# Reading an antibody interface with an AlpA family regulator

The target is an AlpA family phage regulatory protein from Rhodobacterales, or possibly one domain of it.

Target sequence: MPEHYLADVQPAARYGVHRSTPWRWTKTDPTFPQPIILSPGCTRWKLSDIEAWEEQKAAPVGRETALRSSR

Starting antibody Fv: VH: EVQLQQSGAELVKPGASVKLSCTASGFTVRHYVMHWVKQRPEQGLEWIGRIYLPRDQTKYDPKFQGKATITADTSSNSAYLQLSSLTSEDTAVYYCSRMIPPLGLDYWGQGTLVTVSA VL: DIQMTQSPSSLSASLGGKVTITCKASQDLENDVAWYQHKPGKGPRLLIHYASTLQPGIPSRFSGSGSGRDYSFSISNLEPEDIATYYCLQIYDDLTFGGGTKLEIK

Co-folded model of the target and the binder:
Amino acid sequence: MPEHYLADVQPAARYGVHRSTPWRWTKTDPTFPQPIILSPGCTRWKLSDIEAWEEQKAAPVGRETALRSSR
Amino acid sequence: EVQLQQSGAELVKPGASVKLSCTASGFTVRHYVMHWVKQRPEQGLEWIGRIYLPRDQTKYDPKFQGKATITADTSSNSAYLQLSSLTSEDTAVYYCSRMIPPLGLDYWGQGTLVTVSA
Amino acid sequence: DIQMTQSPSSLSASLGGKVTITCKASQDLENDVAWYQHKPGKGPRLLIHYASTLQPGIPSRFSGSGSGRDYSFSISNLEPEDIATYYCLQIYDDLTFGGGTKLEIK
Repeated sequence: MPEHYLADVQPAARYGVHRSTPWRWTKTDPTFPQPIILSPGCTRWKLSDIEAWEEQKAAPVGRETALRSSR
Repeated sequence: EVQLQQSGAELVKPGASVKLSCTASGFTVRHYVMHWVKQRPEQGLEWIGRIYLPRDQTKYDPKFQGKATITADTSSNSAYLQLSSLTSEDTAVYYCSRMIPPLGLDYWGQGTLVTVSA
Repeated sequence: DIQMTQSPSSLSASLGGKVTITCKASQDLENDVAWYQHKPGKGPRLLIHYASTLQPGIPSRFSGSGSGRDYSFSISNLEPEDIATYYCLQIYDDLTFGGGTKLEIK
């Protein structure tokens, strides 16, 4: 399966936050995935890392819906 | 169902130490940043500090450096708050909670009363 | 450290009325502010996150607004169950609670 790379506006829209917020989370939230540098000036999040992060927040029993319900 | 169950009330003497527990059900502690919060009688809420177990990352409000020690344990699915060199200023209700950005502290324990009395 | 100045420290209001509580931050928080209700004997309850987003199950008479350094929280159509202490919390970097607002209904 091909990997999808997200610019900052995409995780920001996904969570309903300012575009600077995902960058701040990489420094302030140790659980949030680090982006990767694809080339100079092109730093992106792997969609698979974002989905894994969300899955960790959803416990198998008593599933967490906080991130999904923010819509 | 997500729950945070805290240990029972403590009555302790000045100068002693106490260790409070916070056990999670419905989620795994190692997947969240866990926080502790203090409320003295008739006063507001104060952040004490946080822990992220997988990276052994703790951080404390400067007011609690040297006073508070936060630990966590995957096998018991629990977080702990140890308070040392207790004084009357430490008499308070102590809460644990978990962090989920962008929500904040979404689930809280019921609180543990610590009373420091000679 | 980020400071949060919450006003007023106490309020008294009539049933069916409206109250507004404010929090001023020492810096831009980019809307990373949450509002909590706290009643004795229980843990705080999250009402609003990201300045204005209402938590599921919270009545729509609760609302939040603001940006930058200035944030507001309102309760309309006050009911007896609204007697509580209310707190703002910044989660931009570490955590700082406002001083709290004790609400009484006469």

The site spans helices and loops. The light chain faces target Val17, His18, Ser20 and Arg24, while the heavy chain covers target Trp25, the stretch from Thr28 to Thr31, and Trp53, Gln56 and Lys57. Numbering is sequential along each chain and follows no antibody scheme.

All structures and binding effects here are computed predictions, not measurements. Each variant is made from the best design so far and compared with it.

## The heavy-chain and light-chain loops around the site

Does heavy-chain Q57G compromise binding?

Result: Yes, predicted binding is weaker. Heavy-chain Gln57 only grazes target Pro30, but with glycine that contact fades and the antibody shifts. So small a contact explains little; added flexibility in CDR-H2 may contribute.

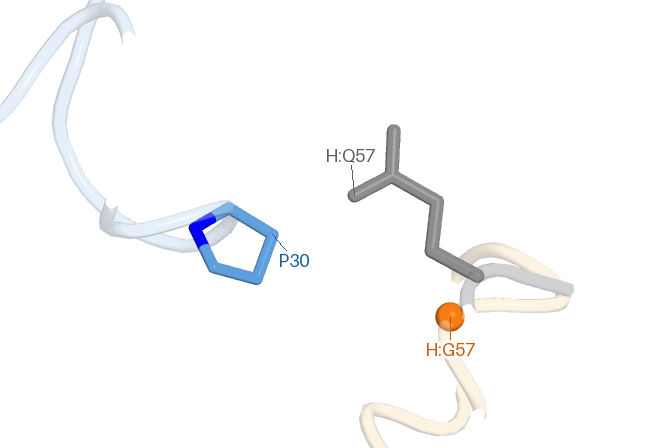
Heavy-chain Q57G beside target Pro30, with the old side chain gray, the new one orange and target residues blue. Dashes in these pictures mark polar contacts in a single prediction; the discussion ignores those that don't recur across predictions.

Were the binder to carry heavy-chain G26T + light-chain Y92E + D93S, how would it fare?

Result: Far worse, by prediction. Beforehand, light-chain Tyr92 rests against target Arg24, while the other two residues make only glancing contacts. The variant cannot be placed reliably on the target, so the loss of the aromatic ring is only a suspect.

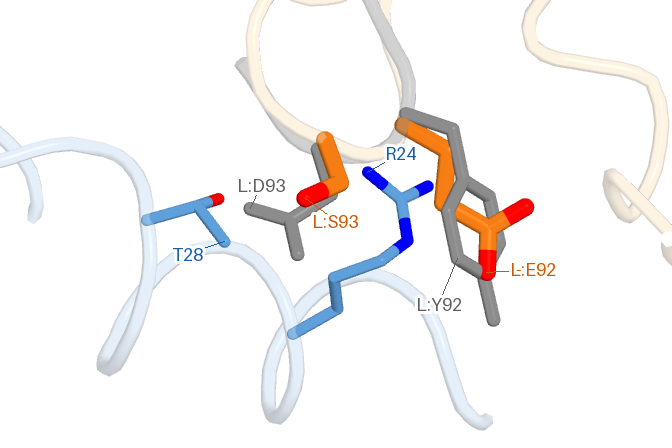
Light-chain Y92E + D93S near target Arg24 and Thr28.

Does heavy-chain G26M + F27Q + light-chain E30T weaken binding relative to the best design so far?

Result: Yes, the computed loss is large, and no dependable pose emerges. Light-chain Glu30 hydrogen-bonds to target Ser20 and forms a salt bridge with target Arg24, which neutral threonine cannot reproduce. Heavy-chain Phe27 has no lasting target contact but may support its own loop, so either chain could be responsible.

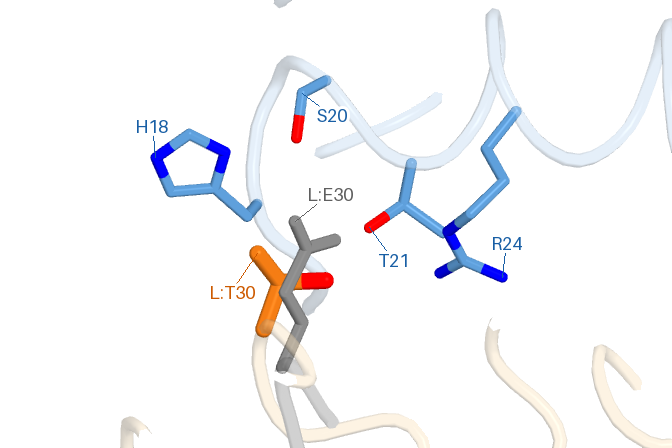
Light-chain E30T near target His18, Ser20, Thr21 and Arg24.

How does heavy-chain F27Y + Y32D + Y52L + R98G affect recognition of the target?

Result: Predicted recognition suffers badly, and the binding geometry becomes uncertain. Two interface rings go at once: heavy-chain Tyr32, which lies against target Lys57 and hydrogen-bonds to its backbone, and heavy-chain Tyr52, which covers target Pro30 and Thr31. Lost packing is a plausible cause, though no mutation is isolated.

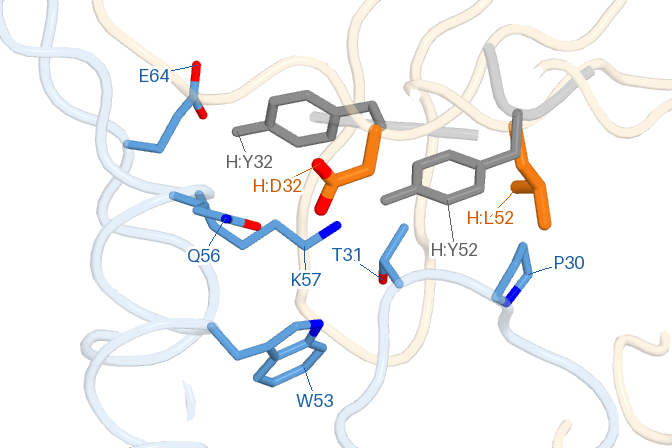
Heavy-chain Y32D + Y52L, laid onto the earlier design's pose, near target Pro30, Thr31 and Lys57.

Does the heavy-chain F27K + H31W + Y32S + L103F variant bind more tightly or more loosely?

Result: It is expected to bind much more loosely. In the starting design, heavy-chain His31 and Tyr32 hold target Gln56 and Lys57. Tryptophan may crowd this patch while serine leaves a gap, but the variant has no trustworthy pose in which to check.

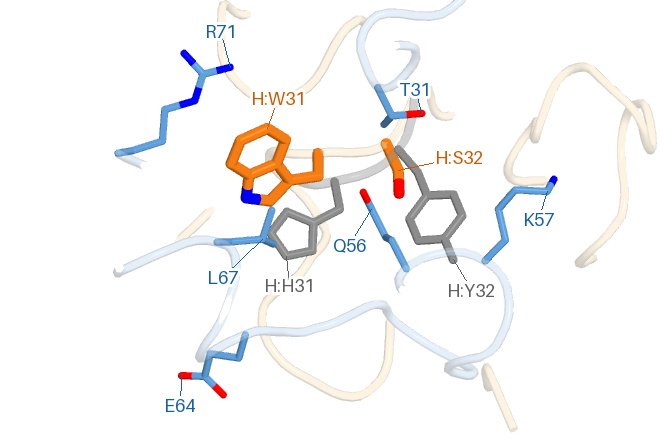
Heavy-chain H31W + Y32S near target Gln56, Lys57 and Glu64.

What consequence does heavy-chain Y32F have for binding?

Result: Predicted binding becomes stronger, and Y32F is carried forward. Removing the hydroxyl sacrifices the hydrogen bond to the backbone of target Lys57, yet the ring still lies against that residue. Lysine has a long nonpolar stem, so the ring is probably the useful part; the hydroxyl may not repay the cost of shedding its water.

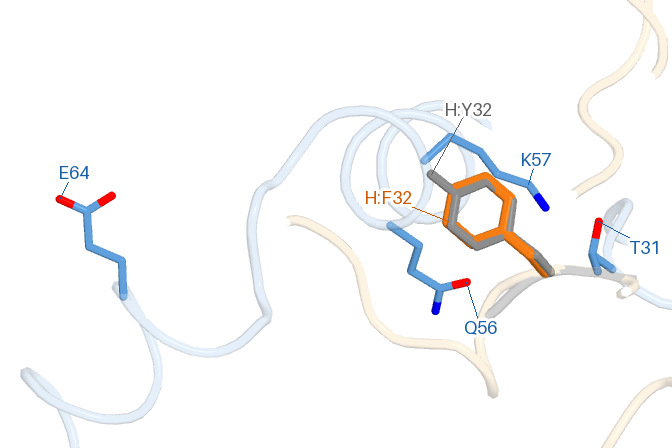
Heavy-chain Y32F near target Gln56 and Lys57.

Is binding compromised by heavy-chain T28S + H31R + F32N + light-chain E30D?

Result: Yes, severely, according to the prediction. Heavy-chain Asn32 only brushes target Gln56 and Lys57, heavy-chain Arg31 lacks the backbone hydrogen bond to that lysine, and heavy-chain Ser28 loses a faint contact with target Val61. Light-chain Tyr92 also loses a backbone hydrogen bond to target Arg24. Light-chain Asp30 keeps the glutamate's interactions, which points toward the heavy-chain mutations as the cause.

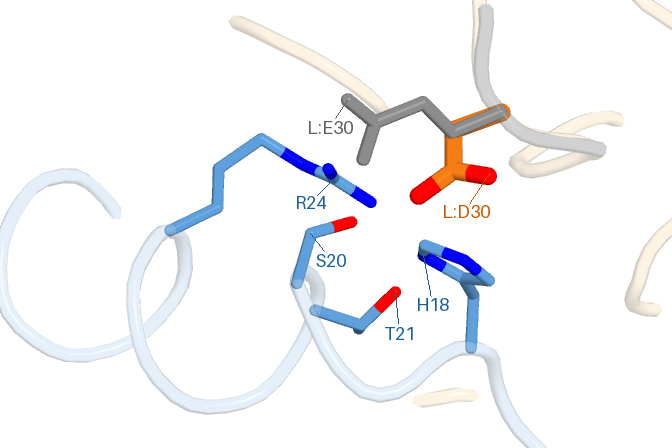
Light-chain E30D near target His18, Ser20 and Arg24.

## The target's tryptophans and their flanks

How would a binder carrying heavy-chain F32H + Q57D + P101G fare?

Result: It is predicted to fare far worse. Heavy-chain Pro101 nestles against target Trp25, Asp29 and Trp53, whereas glycine barely reaches the target. The antibody moves, and heavy-chain Pro102 trades target Val17 for Trp53. The other two mutated positions keep their contacts, so losing the bulk and rigidity of proline is a reasonable but unproven explanation.

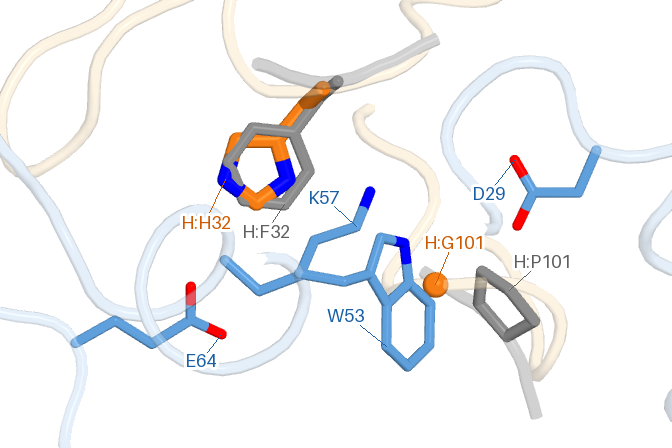
Heavy-chain P101G + F32H near target Asp29, Trp53 and Lys57, with the earlier binder laid onto the variant's pose.

Does heavy-chain R55K + light-chain E30D + Y50Q weaken binding relative to the best design so far?

Result: No, it is a predicted improvement, and all three mutations are kept. Heavy-chain Lys55 hydrogen-bonds to the backbone of target Pro30, which arginine only skims. Light-chain Asp30 retains the bonds to target Ser20 and Arg24 and also leans on target His18. Light-chain Gln50 stays against target Val17 but gives up the hydrogen bond to the His18 backbone. The pose adjusts, bringing heavy-chain Pro102 onto target Tyr15 and taking heavy-chain Ile100 off target Lys57. The gain belongs to the combination.

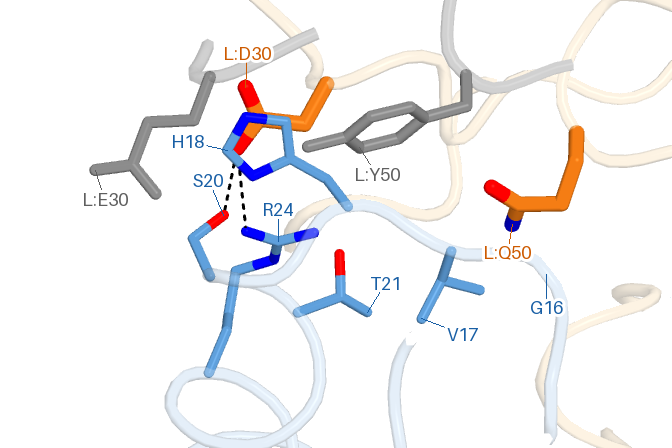
Light-chain E30D + Y50Q near target Val17, His18, Ser20 and Arg24.

What is the effect of heavy-chain F32E on recognition?

Result: Modelled recognition suffers greatly, leaving no credible pose. An acid might seem a natural partner for target Lys57, but it replaces the ring that lies along that residue. This single mutation suggests that nonpolar packing matters more here than opposite charge.

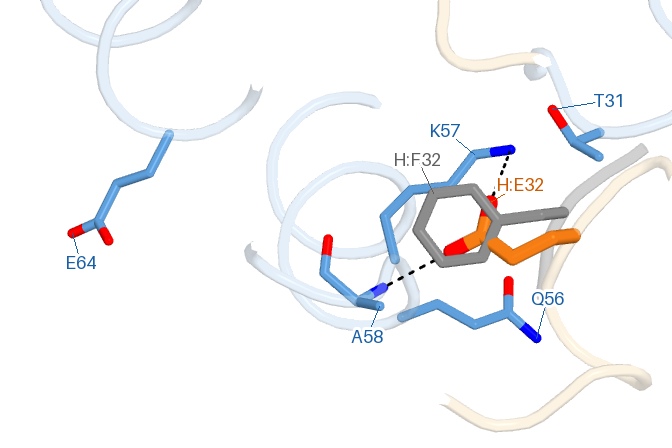
Heavy-chain F32E near target Gln56, Lys57 and Glu64.

Is binding tighter or looser with heavy-chain H31Y + K55W + P101Y?

Result: Much looser, by prediction. Large aromatics replace three residues in contact with the target: histidine at target Gln56 and Lys57, lysine at the backbone of target Pro30, and proline at target Trp25 and Trp53. Crowding is possible, but the variant's placement is too uncertain to say where.

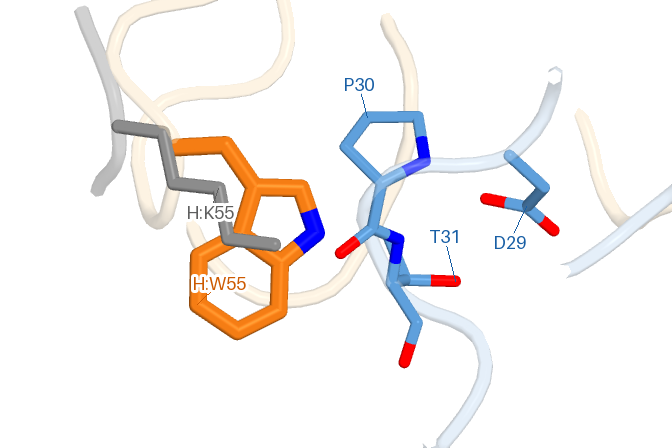
Heavy-chain K55W, laid onto the earlier design's pose, near target Asp29, Pro30 and Thr31.

What does heavy-chain F32A + D106Y + light-chain Q55I do to binding?

Result: Computed binding becomes much weaker. Heavy-chain Ala32 no longer reaches target Lys57, heavy-chain Tyr106 merely grazes target Ala59 and Pro60, and light-chain position 55 remains out of steady contact. As the pose shifts, heavy-chain His31 and Arg50 lose their hydrogen bonds to target Lys57 and Thr28. New contacts from heavy-chain Arg98 and Ile100 apparently do not compensate.

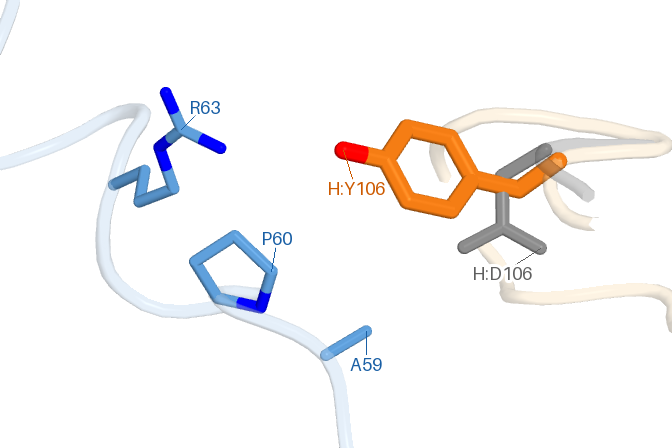
Heavy-chain D106Y near target Ala59, Pro60 and Arg63, with the earlier binder laid onto the variant's pose.

Does heavy-chain P101K + light-chain L29F + D30E + Y92F compromise binding?

Result: Yes, predicted binding falls sharply. Light-chain Glu30 and Phe92 preserve their predecessors' contacts, and light-chain Phe29 loses only a slight touch on target Arg24. Heavy-chain Lys101 keeps target Trp25 but loses Trp53, and the antibody shifts. A charge in this largely nonpolar patch may be costly, although it is not tested alone.

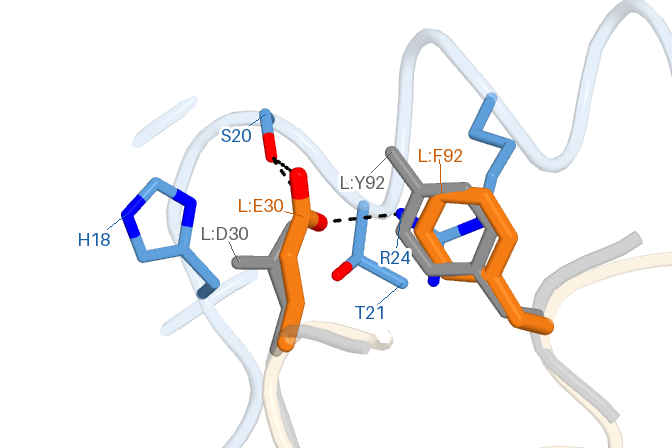
Light-chain D30E + Y92F near target His18, Ser20 and Arg24.

## Around target Thr28, His18 and Lys57

Were the binder to carry heavy-chain R50L, how would it compare?

Result: It is expected to bind less well than the best design so far. Heavy-chain Arg50 donates a hydrogen bond to the backbone of target Thr28, while the shorter, nonpolar leucine makes no stable contact. Heavy-chain Gln57 and Ile100 gain packing elsewhere, but the arginine's long polar reach seems to be worth more.

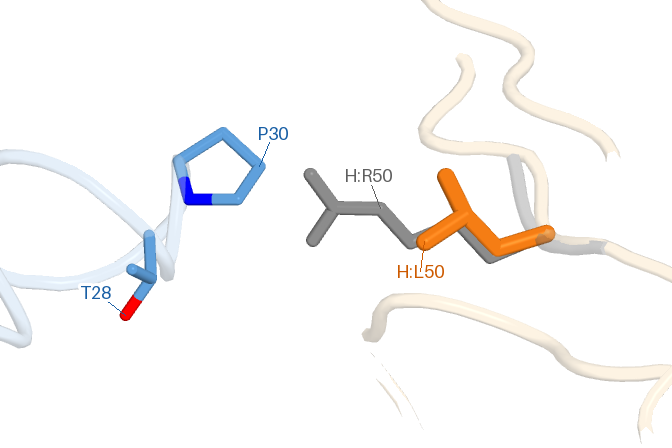
Heavy-chain R50L near target Thr28 and Pro30.

Does heavy-chain I100L + P101L + light-chain N31D + Q50Y weaken binding relative to the best design so far?

Result: No, predicted binding improves, and all four mutations are carried forward. In a shifted pose, heavy-chain Leu100 meets target Lys57, whereas isoleucine meets target Leu67. Heavy-chain Leu101 holds both target tryptophans and adds target Asp29.

Light-chain Asp31 hydrogen-bonds to and rests against target His18, where asparagine has no steady contact. The restored light-chain Tyr50 covers target Val17 and His18, hydrogen-bonding to the His18 backbone and to target Thr21. Nonpolar packing and the added polar bonds may both help, but their shares cannot be separated.

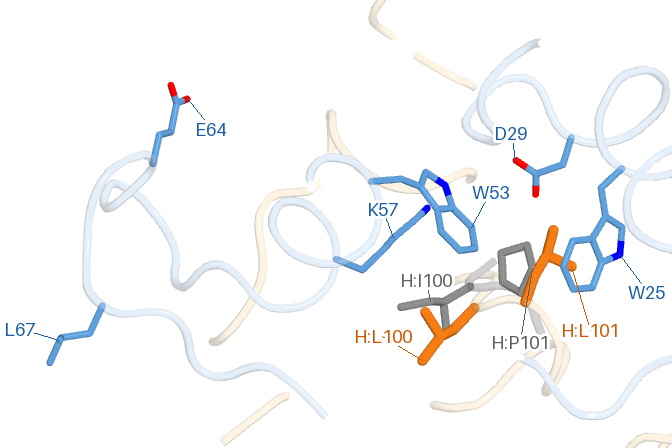
Heavy-chain P101L + I100L near target Trp25, Asp29, Trp53, Lys57 and Leu67.

How does heavy-chain L100D affect recognition?

Result: Predicted recognition suffers. Aspartate exchanges leucine's packing against target Lys57 for a salt bridge. The backbone of heavy-chain Leu101 gains a hydrogen bond to that lysine, while the backbone of heavy-chain His31 loses one. The ion pair probably fails to repay the lost packing and the cost of drawing a charge out of water.

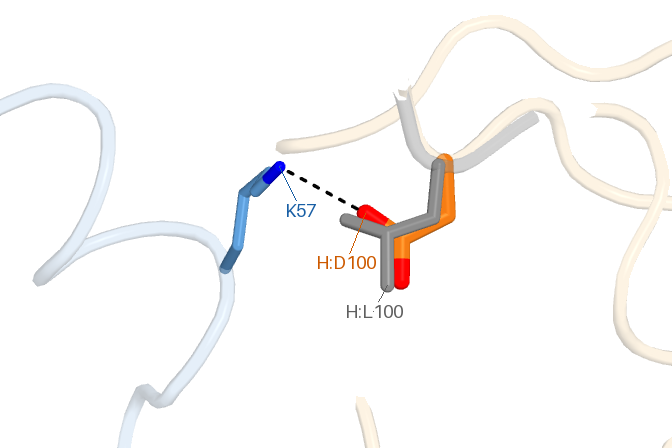
Heavy-chain L100D beside target Lys57.

## The target helix bearing Arg24 and Trp25

Does the light-chain Y92D variant bind more tightly or more loosely?

Result: Far more loosely, as modelled. Aspartate still contacts target Arg24 and adds a salt bridge, but the hydrogen bond from the light-chain backbone disappears along with the ring. Light-chain Asp30 and Asp32 already pair with this arginine, so another acid may crowd like charges together. A new hydrogen bond from heavy-chain His31 to target Glu64 does not rescue the variant.

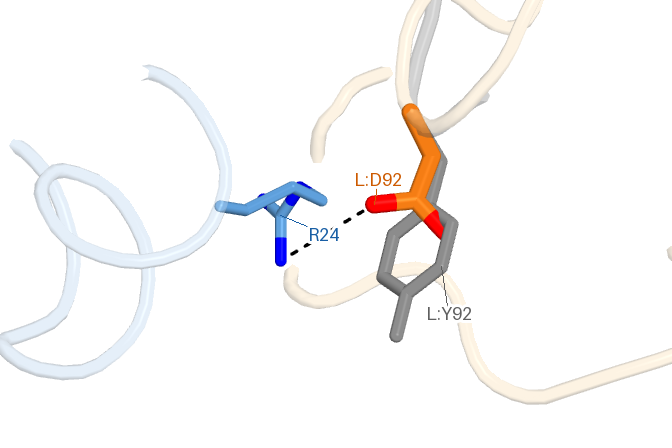
Light-chain Y92D beside target Arg24.

What consequence does heavy-chain V33P + L101M + light-chain D30Y have for binding?

Result: Predicted binding becomes much weaker. Light-chain Tyr30 keeps contact with target His18 but loses the bonds to target Ser20 and Arg24, and heavy-chain Met101 loses target Trp53. Heavy-chain Pro33 adds contact with target Thr31, yet heavy-chain Arg50 and light-chain Tyr92 both lose their hydrogen bonds. Any of these losses could contribute.

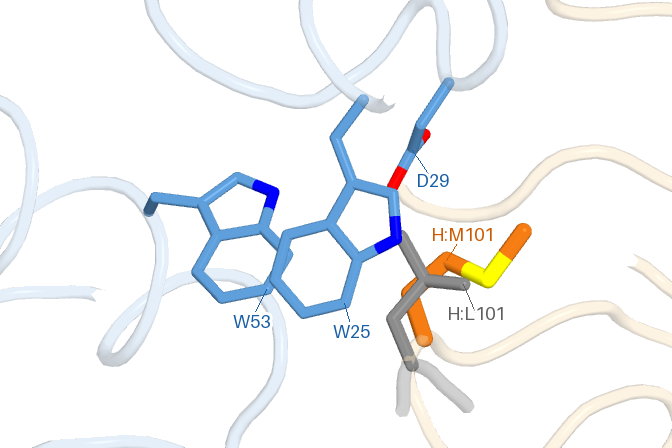
Heavy-chain L101M near target Trp25, Asp29 and Trp53.

## The whole interface

The best design overall carries heavy-chain Y32F + R55K + I100L + P101L and light-chain E30D + N31D, with light-chain position 50 back at its original tyrosine. It is predicted to bind far better than the start, and its interface is modelled with confidence.

Final sequence: VH: EVQLQQSGAELVKPGASVKLSCTASGFTVRHFVMHWVKQRPEQGLEWIGRIYLPKDQTKYDPKFQGKATITADTSSNSAYLQLSSLTSEDTAVYYCSRMLLPLGLDYWGQGTLVTVSA VL: DIQMTQSPSSLSASLGGKVTITCKASQDLDDDVAWYQHKPGKGPRLLIHYASTLQPGIPSRFSGSGSGRDYSFSISNLEPEDIATYYCLQIYDDLTFGGGTKLEIK

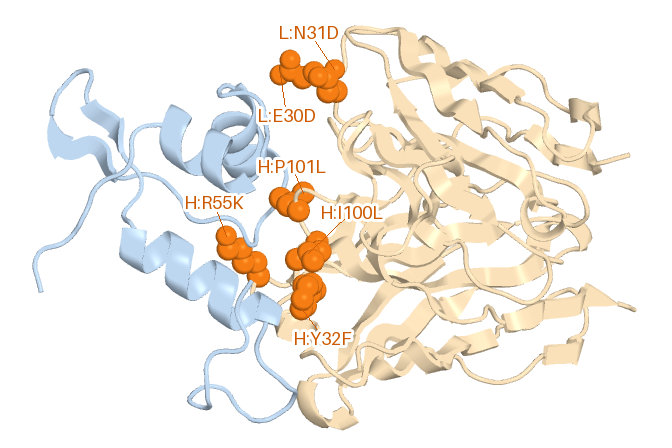
The final complex, with the target pale blue, the binder pale orange and side chains that differ from the start as orange spheres.

On the heavy chain, the predictions favor nonpolar packing against target Lys57, from Phe32 and Leu100, and a compact nonpolar residue at position 101 against target Trp25 and Trp53. Leucine and proline both fit there; glycine, tyrosine, lysine and methionine appear only in poorly faring combinations. The long hydrogen-bond donors heavy-chain Arg50 and Lys55 reach the target backbone at Thr28 and Pro30. Heavy-chain Val33 and Tyr52 cover that proline, and heavy-chain His31 holds target Gln56 and Lys57.

On the light chain, the predictions favor aspartates at positions 30, 31 and 32, facing target His18, Ser20 and Arg24. Light-chain Tyr50 lies over target Val17 and His18, and light-chain Tyr92 against target Arg24. Much of this evidence comes from combined mutations or unchanged contacts.

The single mutations give the clearest warnings. The predictions disfavor glycine at heavy-chain position 57, leucine at heavy-chain position 50, and acids at heavy-chain positions 32 and 100 or light-chain position 92. Where a ring or leucine already lies against this target's lysine or arginine, they favor keeping that packing over trading it for an opposite charge.